User: I want to understand what makes a binder better against one target, the ubiquitin-related modifier 1 homolog, a small eukaryotic protein related to ubiquitin.
Target sequence: MVWVYLQFSGGLETLFDNVKSHKVDIPSKKPDRTTVKSVVSYIQKKMLKKNPEMFLKGKELRPGILVLINDIDWELGGKEECIVESNDVVLFLSTLHGG
The starting binder is an 82-residue minibinder.
Starting design: DPGELDEEEVKKLEKIIEEVKDPDIKRILKALLKNGVRNKEKRLQYFQAIFNEILEIEPEEQEEVIKKALPIVEKLLKKLSQ

Predicted complex (target, then binder):
């Protein structure tokens, strides 16, 4: 398993009872290949209960959400295919505030 | 791109960012500096995020945060307009 800190801001925290930071263990068969896609799947299956459309569009992360891995934009590492490691901080920040 | 900030400018701006008291805005400014300098299309997304977070803090705090963030935003905006 790979453990990470999931952080939600820009209104996304309301999906998780206004808890901004969550320490979670992400199930992984190969810990050196755990990705942001694995993290998003975990959030969808284990954490989202209401208003999932604020976080997901279909199976993918909704456009307009910034994803930072230790303050580095996921686009620099391949978006959903970015590798996450234990102790990483993964921030999900909505830029469509109030929407 | 000749419009990118050099390492010395980045270090100066990092020191300004560390003085920002709001943790969410500080985090967004760090990300803007690390990622938005290299990716022009992402700069606007980070500017929007900064603006949205500023609107959520107390009005008394807004002026101080804007004052610290403005030099960063202005430098990156000038490079977008060129």
């Amino acid at each position: 398993m790979v453990w990470v800190y999931l952080q939600f801001s820009g209104g996304l925290e309301t999906l998780f009872d206004n808890v901004k930071s969550h320490k979670v263990d992400i199930p992984s068969k190969k810990p050196d290949r755990t990705t942001v896609k694995s993290v998003v799947s975990y959030i969808q299956k284990k954490m989202l209960k209401k208003n999932p459309e604020m976080f997901l569009k279909g199976k993918e992360l909704r456009p307009g959400i910034l994803v930072l891995i230790n303050d580095i934009d996921w686009e620099l590492g391949g978006k959903e295919e970015c590798i996450v490691e234990s102790n990483d901080v993964v921030l999900f920040l909505s830029t469509l505030h109030g929407g | 791109d000749p419009g990118e900030l050099d390492e010395e400018e980045v270090k100066k701006l990092e020191k300004i960012i560390e003085e920002v008291k709001d943790p969410d805005i500080k985090r967004i400014l760090k990300a803007l500096l690390k990622n938005g300098v290299r990716n022009k299309e992402k700069r606007l997304q980070y500017f929007q995020a900064i603006f949205n977070e500023i609107l959520e803090i107390e009005p008394e705090e807004q002026e101080e945060v804007i004052k610290k963030a403005l030099p960063i935003v202005e430098k990156l905006l000038k490079k977008l307009s060129q």
How does it sit?

Advisor: Every structure and every binding effect we discuss here is a model's prediction, not something measured in a laboratory. In the modelled complex, the binder's helices 2 and 3 and the loop between them face the target. Helix 2 places Ile28 against the target's Leu93 and Ala31 against its Leu68. Arg27 hydrogen-bonds to Gln7 and lies along Leu91, while Asp24 pairs with Lys20. Further along, Asn35 bonds to the backbone of Asp71 and Asp73. In the binder's loop, Lys42 forms salt bridges with the target's Asp73 and Glu75. On helix 3, Gln45 and Tyr46 cover Leu66, Tyr46 also bonds to Asp73, and Asn52 reaches the backbone of Thr95. So the target offers a greasy strand surface beside an acidic stretch.

User: Take N39D in the binder's loop and E53G on helix 3, made together. What happens?

Advisor: No predicted change, so the starting design remains the running best. Asn39 only grazes the target's Glu75, and Asp39 puts a like charge near it. Glu53 lightly touches Ser9, Gly10 and Leu93; Gly53 has no side chain to do so. These were weak contacts to begin with, which may be why little shifts.

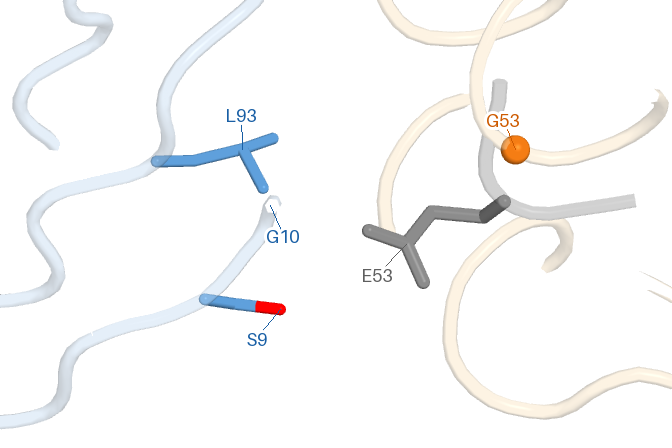
E53G, with the old side chain in gray, the new one in orange and the target's Ser9, Gly10 and Leu93 in blue. Dashes in these pictures mark polar contacts in a single prediction; the text goes by what most predictions agree on, which may be fewer bonds.

User: From that same design, how about N52L with E56S, both on helix 3?

Advisor: The prediction is level again, and neither change is kept. Asn52 gives up its bond to the Thr95 backbone and its contact with His97; Leu52 rests on Thr95 and Leu96 instead. Ser56 loses a faint touch on His97. Perhaps the new greasy contact roughly repays the lost polar one.

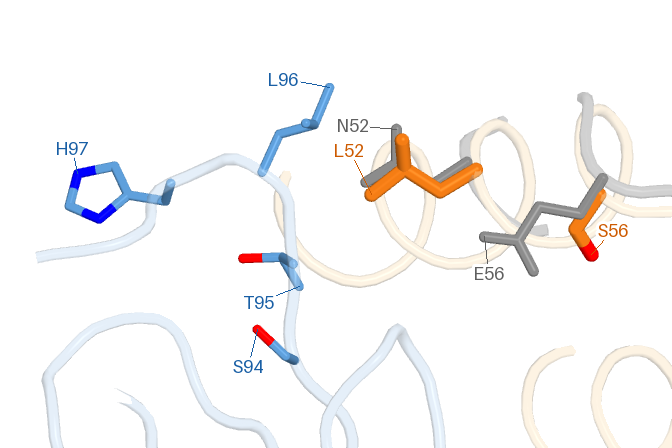
N52L and E56S, with the target's Ser94, Thr95, Leu96 and His97.

User: Next, helix 2: R27I together with K34R?

Advisor: This step also leaves predicted binding about where it was, and the running best stands. Ile27 keeps the contact with the target's Leu91 but cannot make Arg27's hydrogen bond to Gln7. Arg34 loses the hold Lys34 had on Asp71, and the binder's Tyr46 comes away from Leu68. The contacts alone would suggest a cost, so they don't explain the tie.

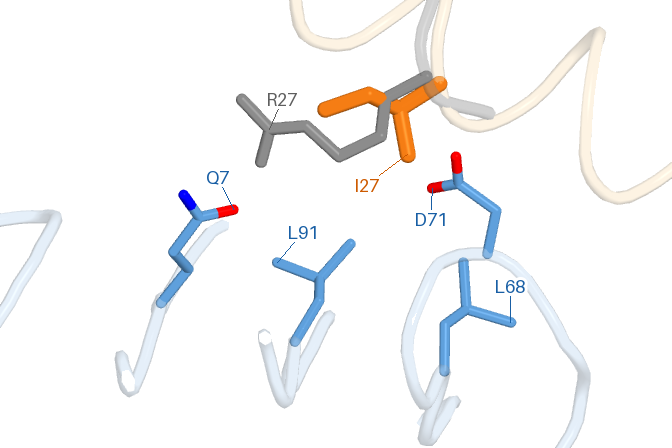
R27I, with the target's Gln7, Leu68, Asp71 and Leu91.

User: What if I28G on helix 2 is paired with E53Q on helix 3?

Advisor: Still no predicted difference, and the running best is unchanged. Gly28 drops Ile28's contact with the target's Leu93. Gln53, though, now lies against that same Leu93 and hydrogen-bonds to Ser9, while the binder's Ala49 settles on Thr95. One change may be covering for the other, so the tie doesn't show that Ile28 is dispensable.

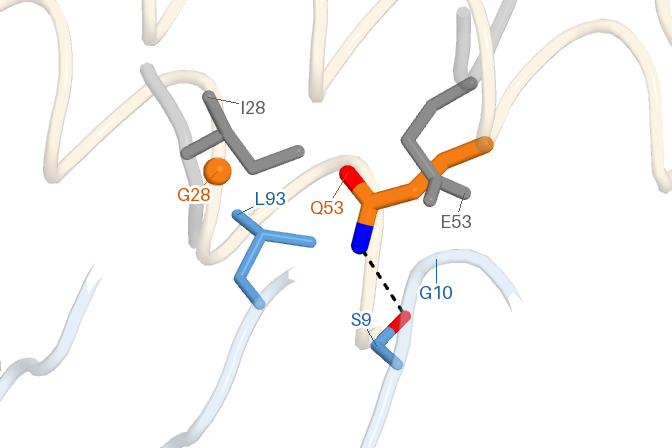
E53Q and I28G, with the target's Ser9, Gly10 and Leu93.

User: Now two helix 3 positions: Y46F and E53D?

Advisor: A predicted loss, so both are dropped. Tyr46 had covered the target's Leu66 and Leu68 and bonded to Asp73. The model does not settle on a reliable pose for the new version, so its contacts can't be read. Phe lacks the hydroxyl group and so can't replace that side-chain bond, a plausible reason for the loss, though E53D came along too.

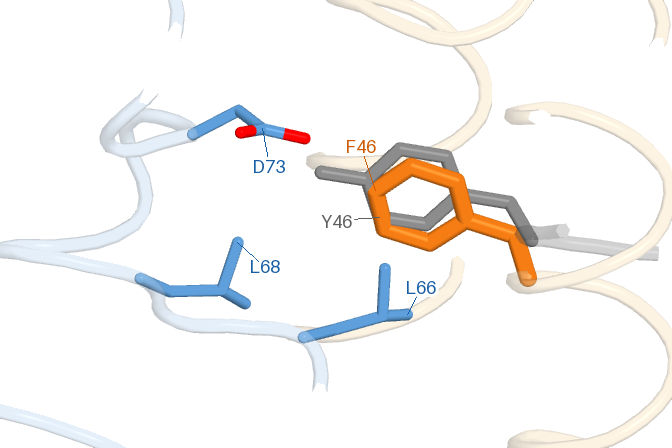
Y46F, with the target's Leu66, Leu68 and Asp73.

User: Back to position 27, with R27M on helix 2 and E56I on helix 3?

Advisor: Predicted binding holds steady, and the running best stays put. Met27, like Ile27 earlier, keeps to the target's Leu91 and gives up the bond to Gln7. Ile56 loses Glu56's light touch on His97. In this version of the binder, a greasy residue at 27 seems an acceptable stand-in for Arg.

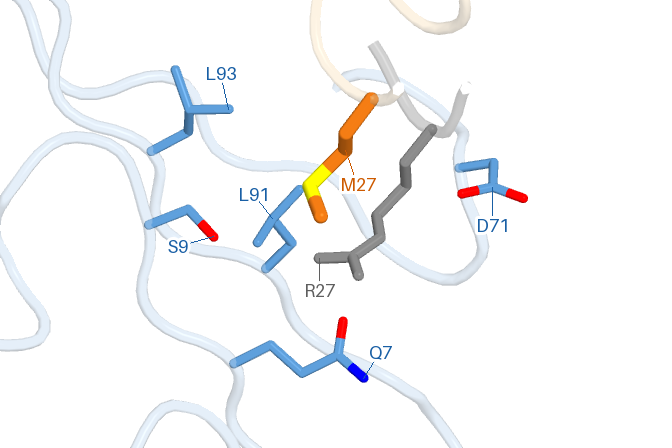
R27M, with the target's Gln7, Ser9, Asp71, Leu91 and Leu93.

User: And N52I with E53Q, side by side on helix 3?

Advisor: Here the model shows a predicted gain, and both changes carry forward into a new running best. Ile52 trades Asn52's backbone bond and His97 contact for a greasy contact with the target's Thr95. Gln53 bonds to the backbone of Gly10 and lies on Leu93, where Glu53 made only passing contact. The binder's Gln45 also reaches Thr95. The firmer hold at 53 may help, but the two changes can't be separated.

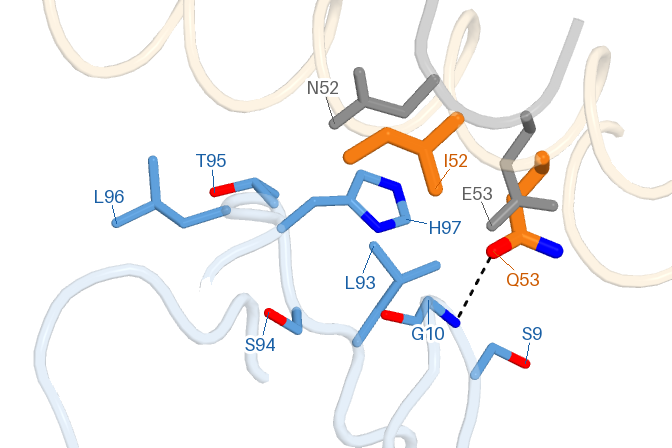
N52I and E53Q, with the target's Ser9, Gly10, Leu93, Ser94, Thr95, Leu96 and His97.

User: From the new running best, try I52L with Q53E, which puts the original Glu back at 53.

Advisor: That brings a predicted loss, and the Ile52 and Gln53 pair is retained. Leu52 still meets the target's Thr95 and adds His97. Glu53 bonds to Ser9 but gives up Leu93 and the Gly10 backbone, and the binder's Gln45 leaves Thr95. Glu's charge may suit the greasy Leu93 less well than neutral Gln, though Leu52 could share the blame.

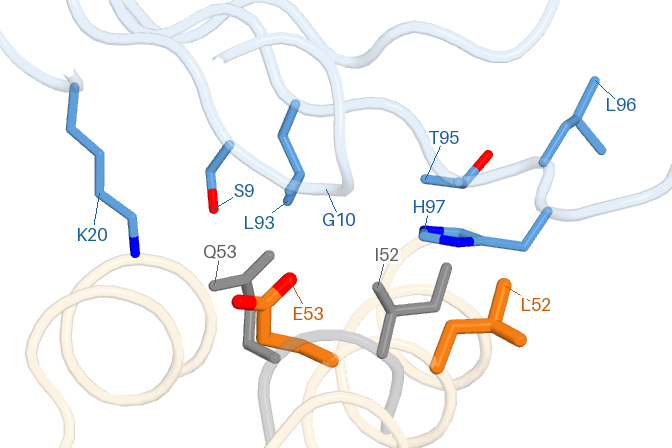
I52L and Q53E, with the target's Ser9, Gly10, Lys20, Leu93, Thr95, Leu96 and His97.

User: What about K15E on helix 1 with Q45M on helix 3?

Advisor: A large predicted gain, and both changes join the running best. Position 15 has no lasting contact with the target before or after. Met45 stays on the target's Leu66 and swaps Thr95 for Gly64. Nearby, the binder's Leu32 gains Leu93, Ile28 moves from Leu93 to Leu91, and Ala31 from Leu68 to Asp71; Asp24 loses its salt bridge with Lys20. A greasy Met beside Leu66 is the likelier source, but K15E was never tested apart from it.

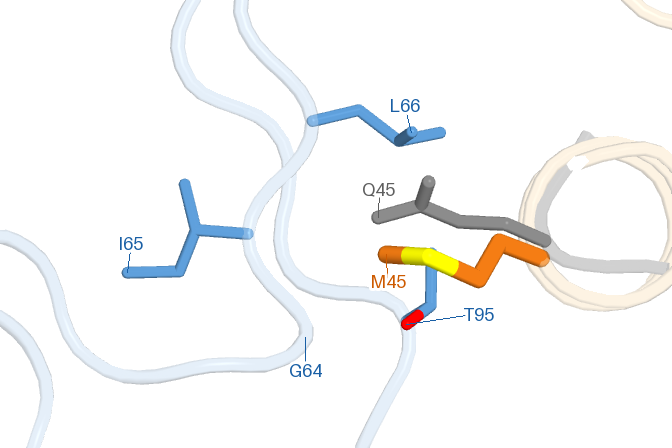
Q45M, with the target's Gly64, Ile65, Leu66 and Thr95.

User: On top of those, K42N in the loop and A49S on helix 3?

Advisor: The model answers with a large predicted loss, and neither is kept. Lys42 had salt bridges to the target's Asp73 and Glu75; Asn42 manages one hydrogen bond to Glu75. Ser49 makes the same faint contacts as Ala49. Losing a positive charge opposite two acids is the likely cause.

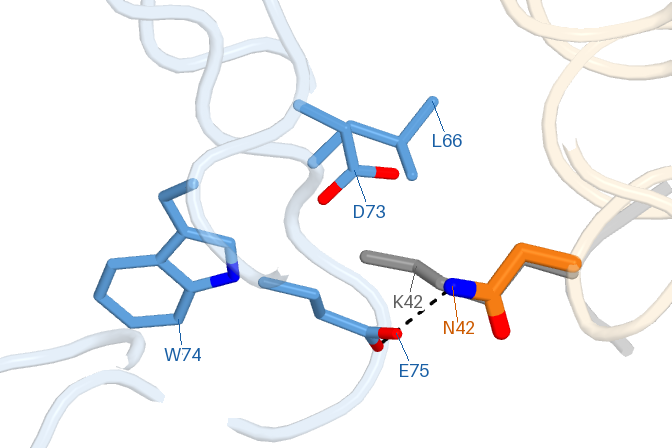
K42N, with the target's Leu66, Asp73, Trp74 and Glu75.

User: How does N35K on helix 2 fare with M45S on helix 3?

Advisor: Badly: another large predicted loss, leaving the running best alone. Asn35 had bonded to the backbone of the target's Asp71 and Asp73, and Met45 had covered Gly64 and Leu66. No trustworthy pose emerges for the new pair. Small, polar Ser can't offer Met's greasy surface, which may matter, but how much each change costs is unknown.

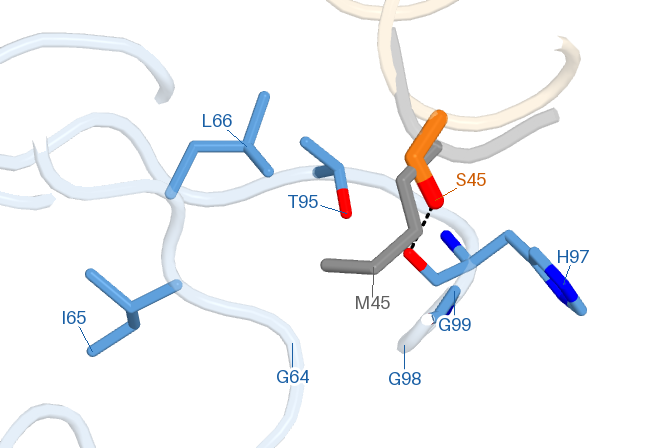
M45S, with the target's Gly64, Ile65, Leu66, Thr95, His97, Gly98 and Gly99.

User: Then D24E on helix 2 and N39L in the loop?

Advisor: Together they give a predicted gain and become part of the running best. Asn39 had only skimmed the target's Asp73 and Glu75; Leu39 rests firmly on Asp73 and Leu76. The binder's Arg38 also gains Leu76 and Ile52 gains Leu96, while Gln53 leaves Leu93. Glu24 merely brushes Gln7. The greasy match between Leu39 and Leu76 probably does most of the work, though D24E hasn't been ruled out.

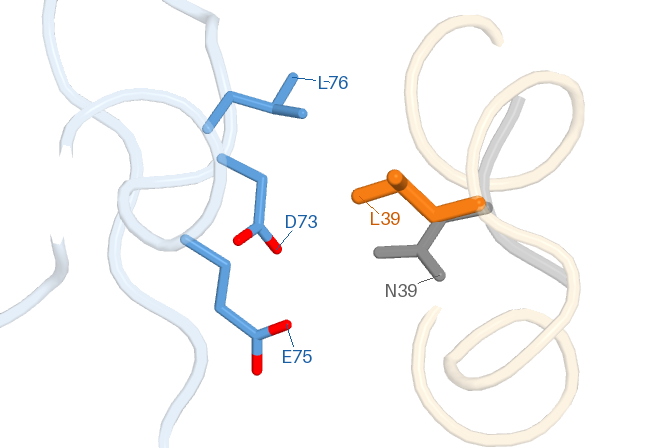
N39L, with the target's Asp73, Glu75 and Leu76.

User: With Leu39 in place, what do L32M on helix 2 and K42Q in the loop do?

Advisor: They cause a predicted loss, so Leu32 and Lys42 stay. Met32 keeps the target's Leu93 and adds Leu68. Gln42 has no charge, so both salt bridges to Asp73 and Glu75 go, leaving a slight touch on Glu75. That makes K42Q the more likely culprit.

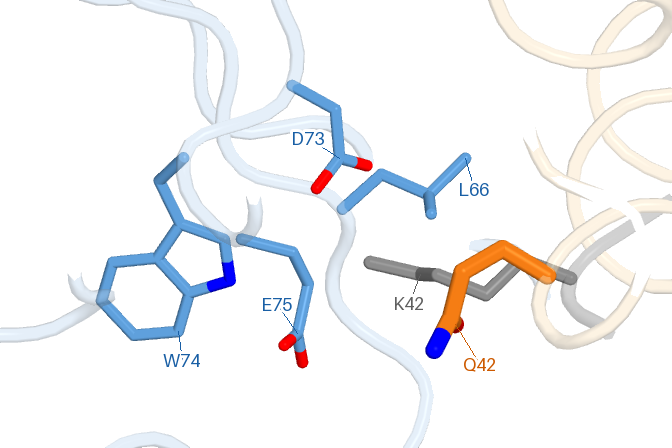
K42Q, with the target's Leu66, Asp73, Trp74 and Glu75.

User: Could L39I in the loop work alongside Y46F on helix 3?

Advisor: Not according to the model, which gives a large predicted loss; the running best is untouched. Leu39 had lain on the target's Asp73 and Leu76, and Tyr46 had held Leu66, Leu68 and Asp73. The new pose is too uncertain to read. Phe46 again lacks the hydroxyl, a possible reason, but L39I may contribute as well.

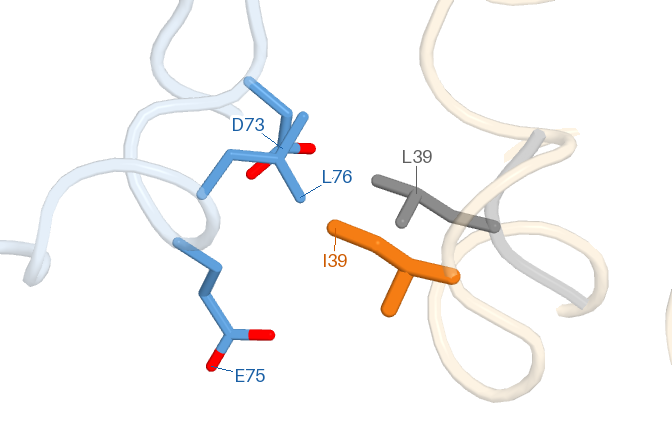
L39I, with the target's Asp73, Glu75 and Leu76.

User: Position 27 once more: R27Y on helix 2, with I52V on helix 3?

Advisor: A predicted loss this time, and both changes are left out. In the running best, Arg27 bonds to the target's Gln7 and also pairs with Asp71. Tyr27 just skims Gln7, Asn70, Asp71 and Val89, although the binder's Lys34 picks up a salt bridge with Asp71. Val52 loses Ile52's hold on Thr95 and Leu96, perhaps because it is smaller. Either change could be responsible.

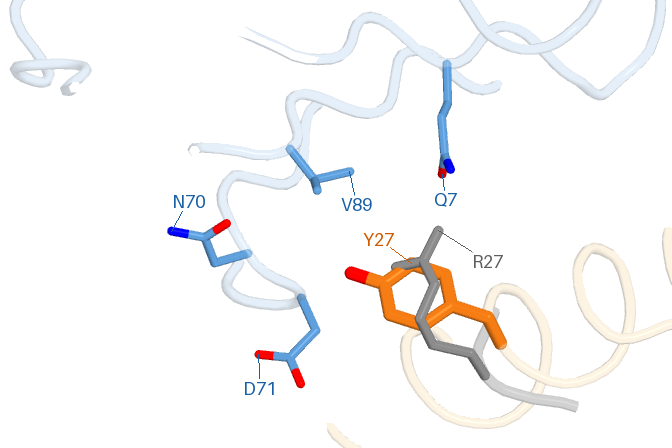
R27Y, with the target's Gln7, Asn70, Asp71 and Val89.

User: What about a bigger aromatic, Y46W, with E56K, both on helix 3?

Advisor: A large predicted loss follows, and Tyr46 and Glu56 remain. The whole pose shifts. Trp46 leaves the target's Leu66, Leu68 and Asp73 for a faint touch on Leu76. Lys56 loses Glu56's salt bridge with Lys20, as expected when a negative charge becomes positive. Contacts made by the binder's Arg38, Lys42 and Ile52 disappear as well, so the damage can't be pinned on one residue.

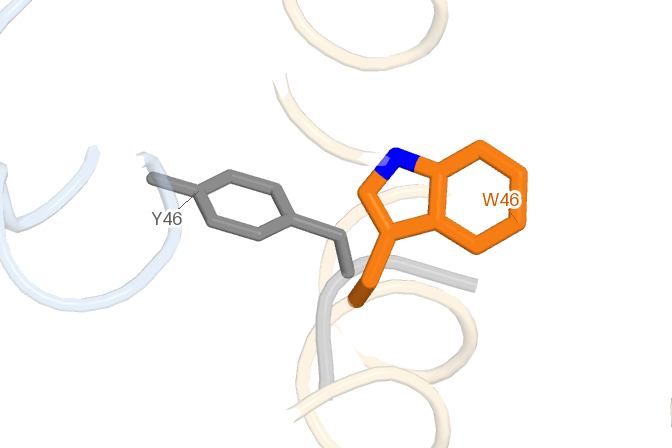
Y46W, with the old binder laid onto the new pose; no target residue is close enough to be drawn.

User: In the loop, how about L39N with K42W?

Advisor: Predicted binding falls sharply, a large loss, and the loop stays as it was. Asn39 touches the target's Asp73 only lightly and misses Leu76, which the binder's Arg38 also leaves. Trp42 keeps Glu75 but, being uncharged, cannot form either salt bridge. Both changes remove good contacts, so the blame is shared.

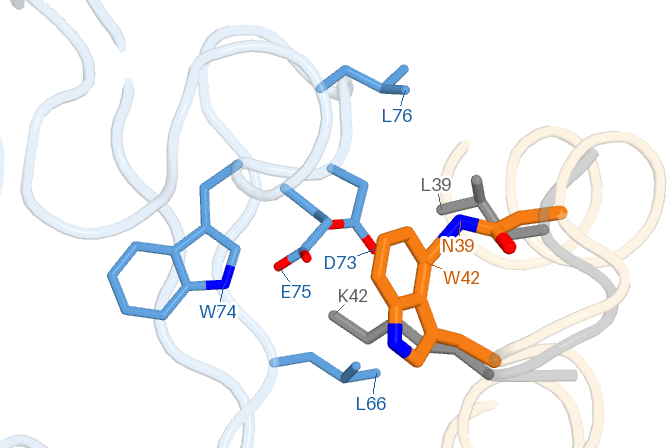
K42W and L39N, with the target's Leu66, Asp73, Trp74, Glu75 and Leu76.

User: And A31T with R38K, both on helix 2?

Advisor: The model gives a predicted loss, so neither is adopted. Thr31 actually gains a hydrogen bond to the target's Asp71. Yet Lys38 has a weaker touch on Leu76 than Arg38, and the binder's Ile28 and Tyr46 lose Leu91 and Leu68. The added bond evidently doesn't cover those losses.

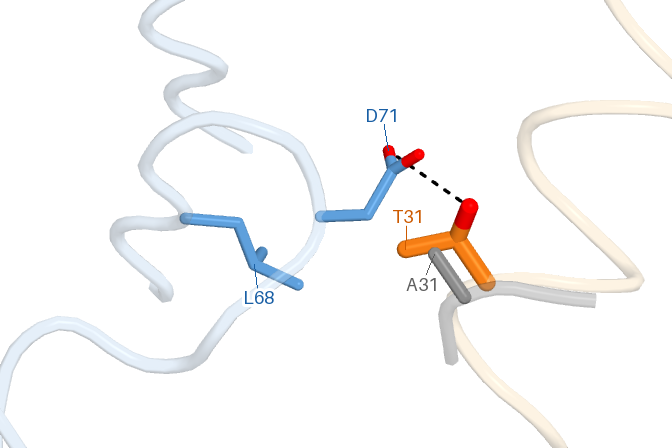
A31T, with the target's Leu68 and Asp71.

User: Finally for helix 2, L32M again, now with A49G on helix 3?

Advisor: No predicted change, and the running best stands. Met32 holds the target's Leu93 just as Leu32 did, one greasy side chain for another. Gly49 keeps light contacts with Leu93 and Thr95, though the binder's Ile52 loses Leu96. This tie also supports K42Q as the main problem when L32M was tried with it.

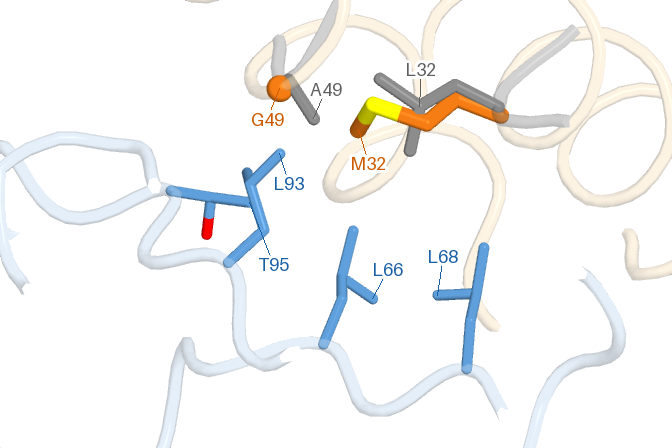
L32M and A49G, with the target's Leu66, Leu68, Leu93 and Thr95.

User: Which design comes out on top overall?

Advisor: The one carrying K15E, D24E, N39L, Q45M, N52I and E53Q. It shows a large predicted gain over the start, and its modelled interface is confident.
Final design: DPGELDEEEVKKLEEIIEEVKDPEIKRILKALLKNGVRLKEKRLMYFQAIFIQILEIEPEEQEEVIKKALPIVEKLLKKLSQ

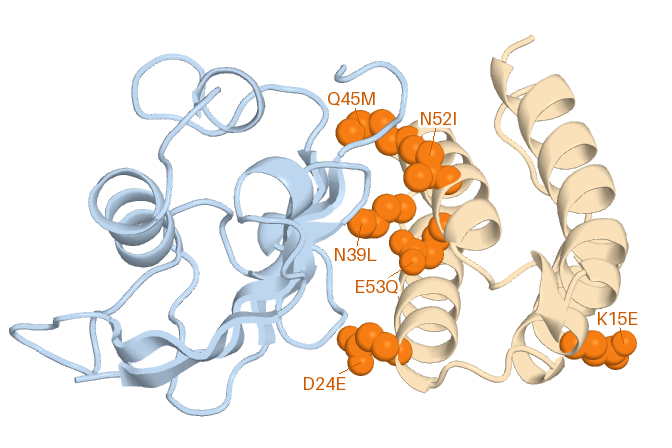
The whole final complex, with the target in pale blue, the binder in pale orange and the side chains that differ from the start as orange spheres.

User: So what does this target want from a binder?

Advisor: The predictions favor matching two kinds of surface. Near the target's acidic Asp73 and Glu75, keep a positive charge at 42: Asn, Gln and Trp each came with a loss, always beside another change. Keep Asn35 for the Asp71 and Asp73 backbone; its one replacement, Lys, also came with a loss.

Tyr46 looks central, since it covers Leu66 and Leu68 while bonding to Asp73. Phe and Trp both accompanied losses, so neither greasiness nor size alone seems enough.

Greasy side chains suit 39, against Leu76, and 45, against Leu66. Leu39 and Met45 arrived with gains, and polar replacements came with large losses, though never alone. At 32, Leu and Met look interchangeable. At 52, Ile with Gln53 is the favored pairing; Leu with Glu53 did worse, and Val lost its contact.

Position 27 is more forgiving: Ile and Met matched Arg in the starting design, but they weren't tried once Arg27 also paired with Asp71. Glu56 can reach Lys20, so a positive charge there is a poor bet.

What to avoid, then, is removing the charge at 42, putting small polar residues over the greasy patches, or counting one new hydrogen bond as a sure improvement. Since most changes came in pairs, treat these as well-supported guesses about the model's preferences, not proof of real binding.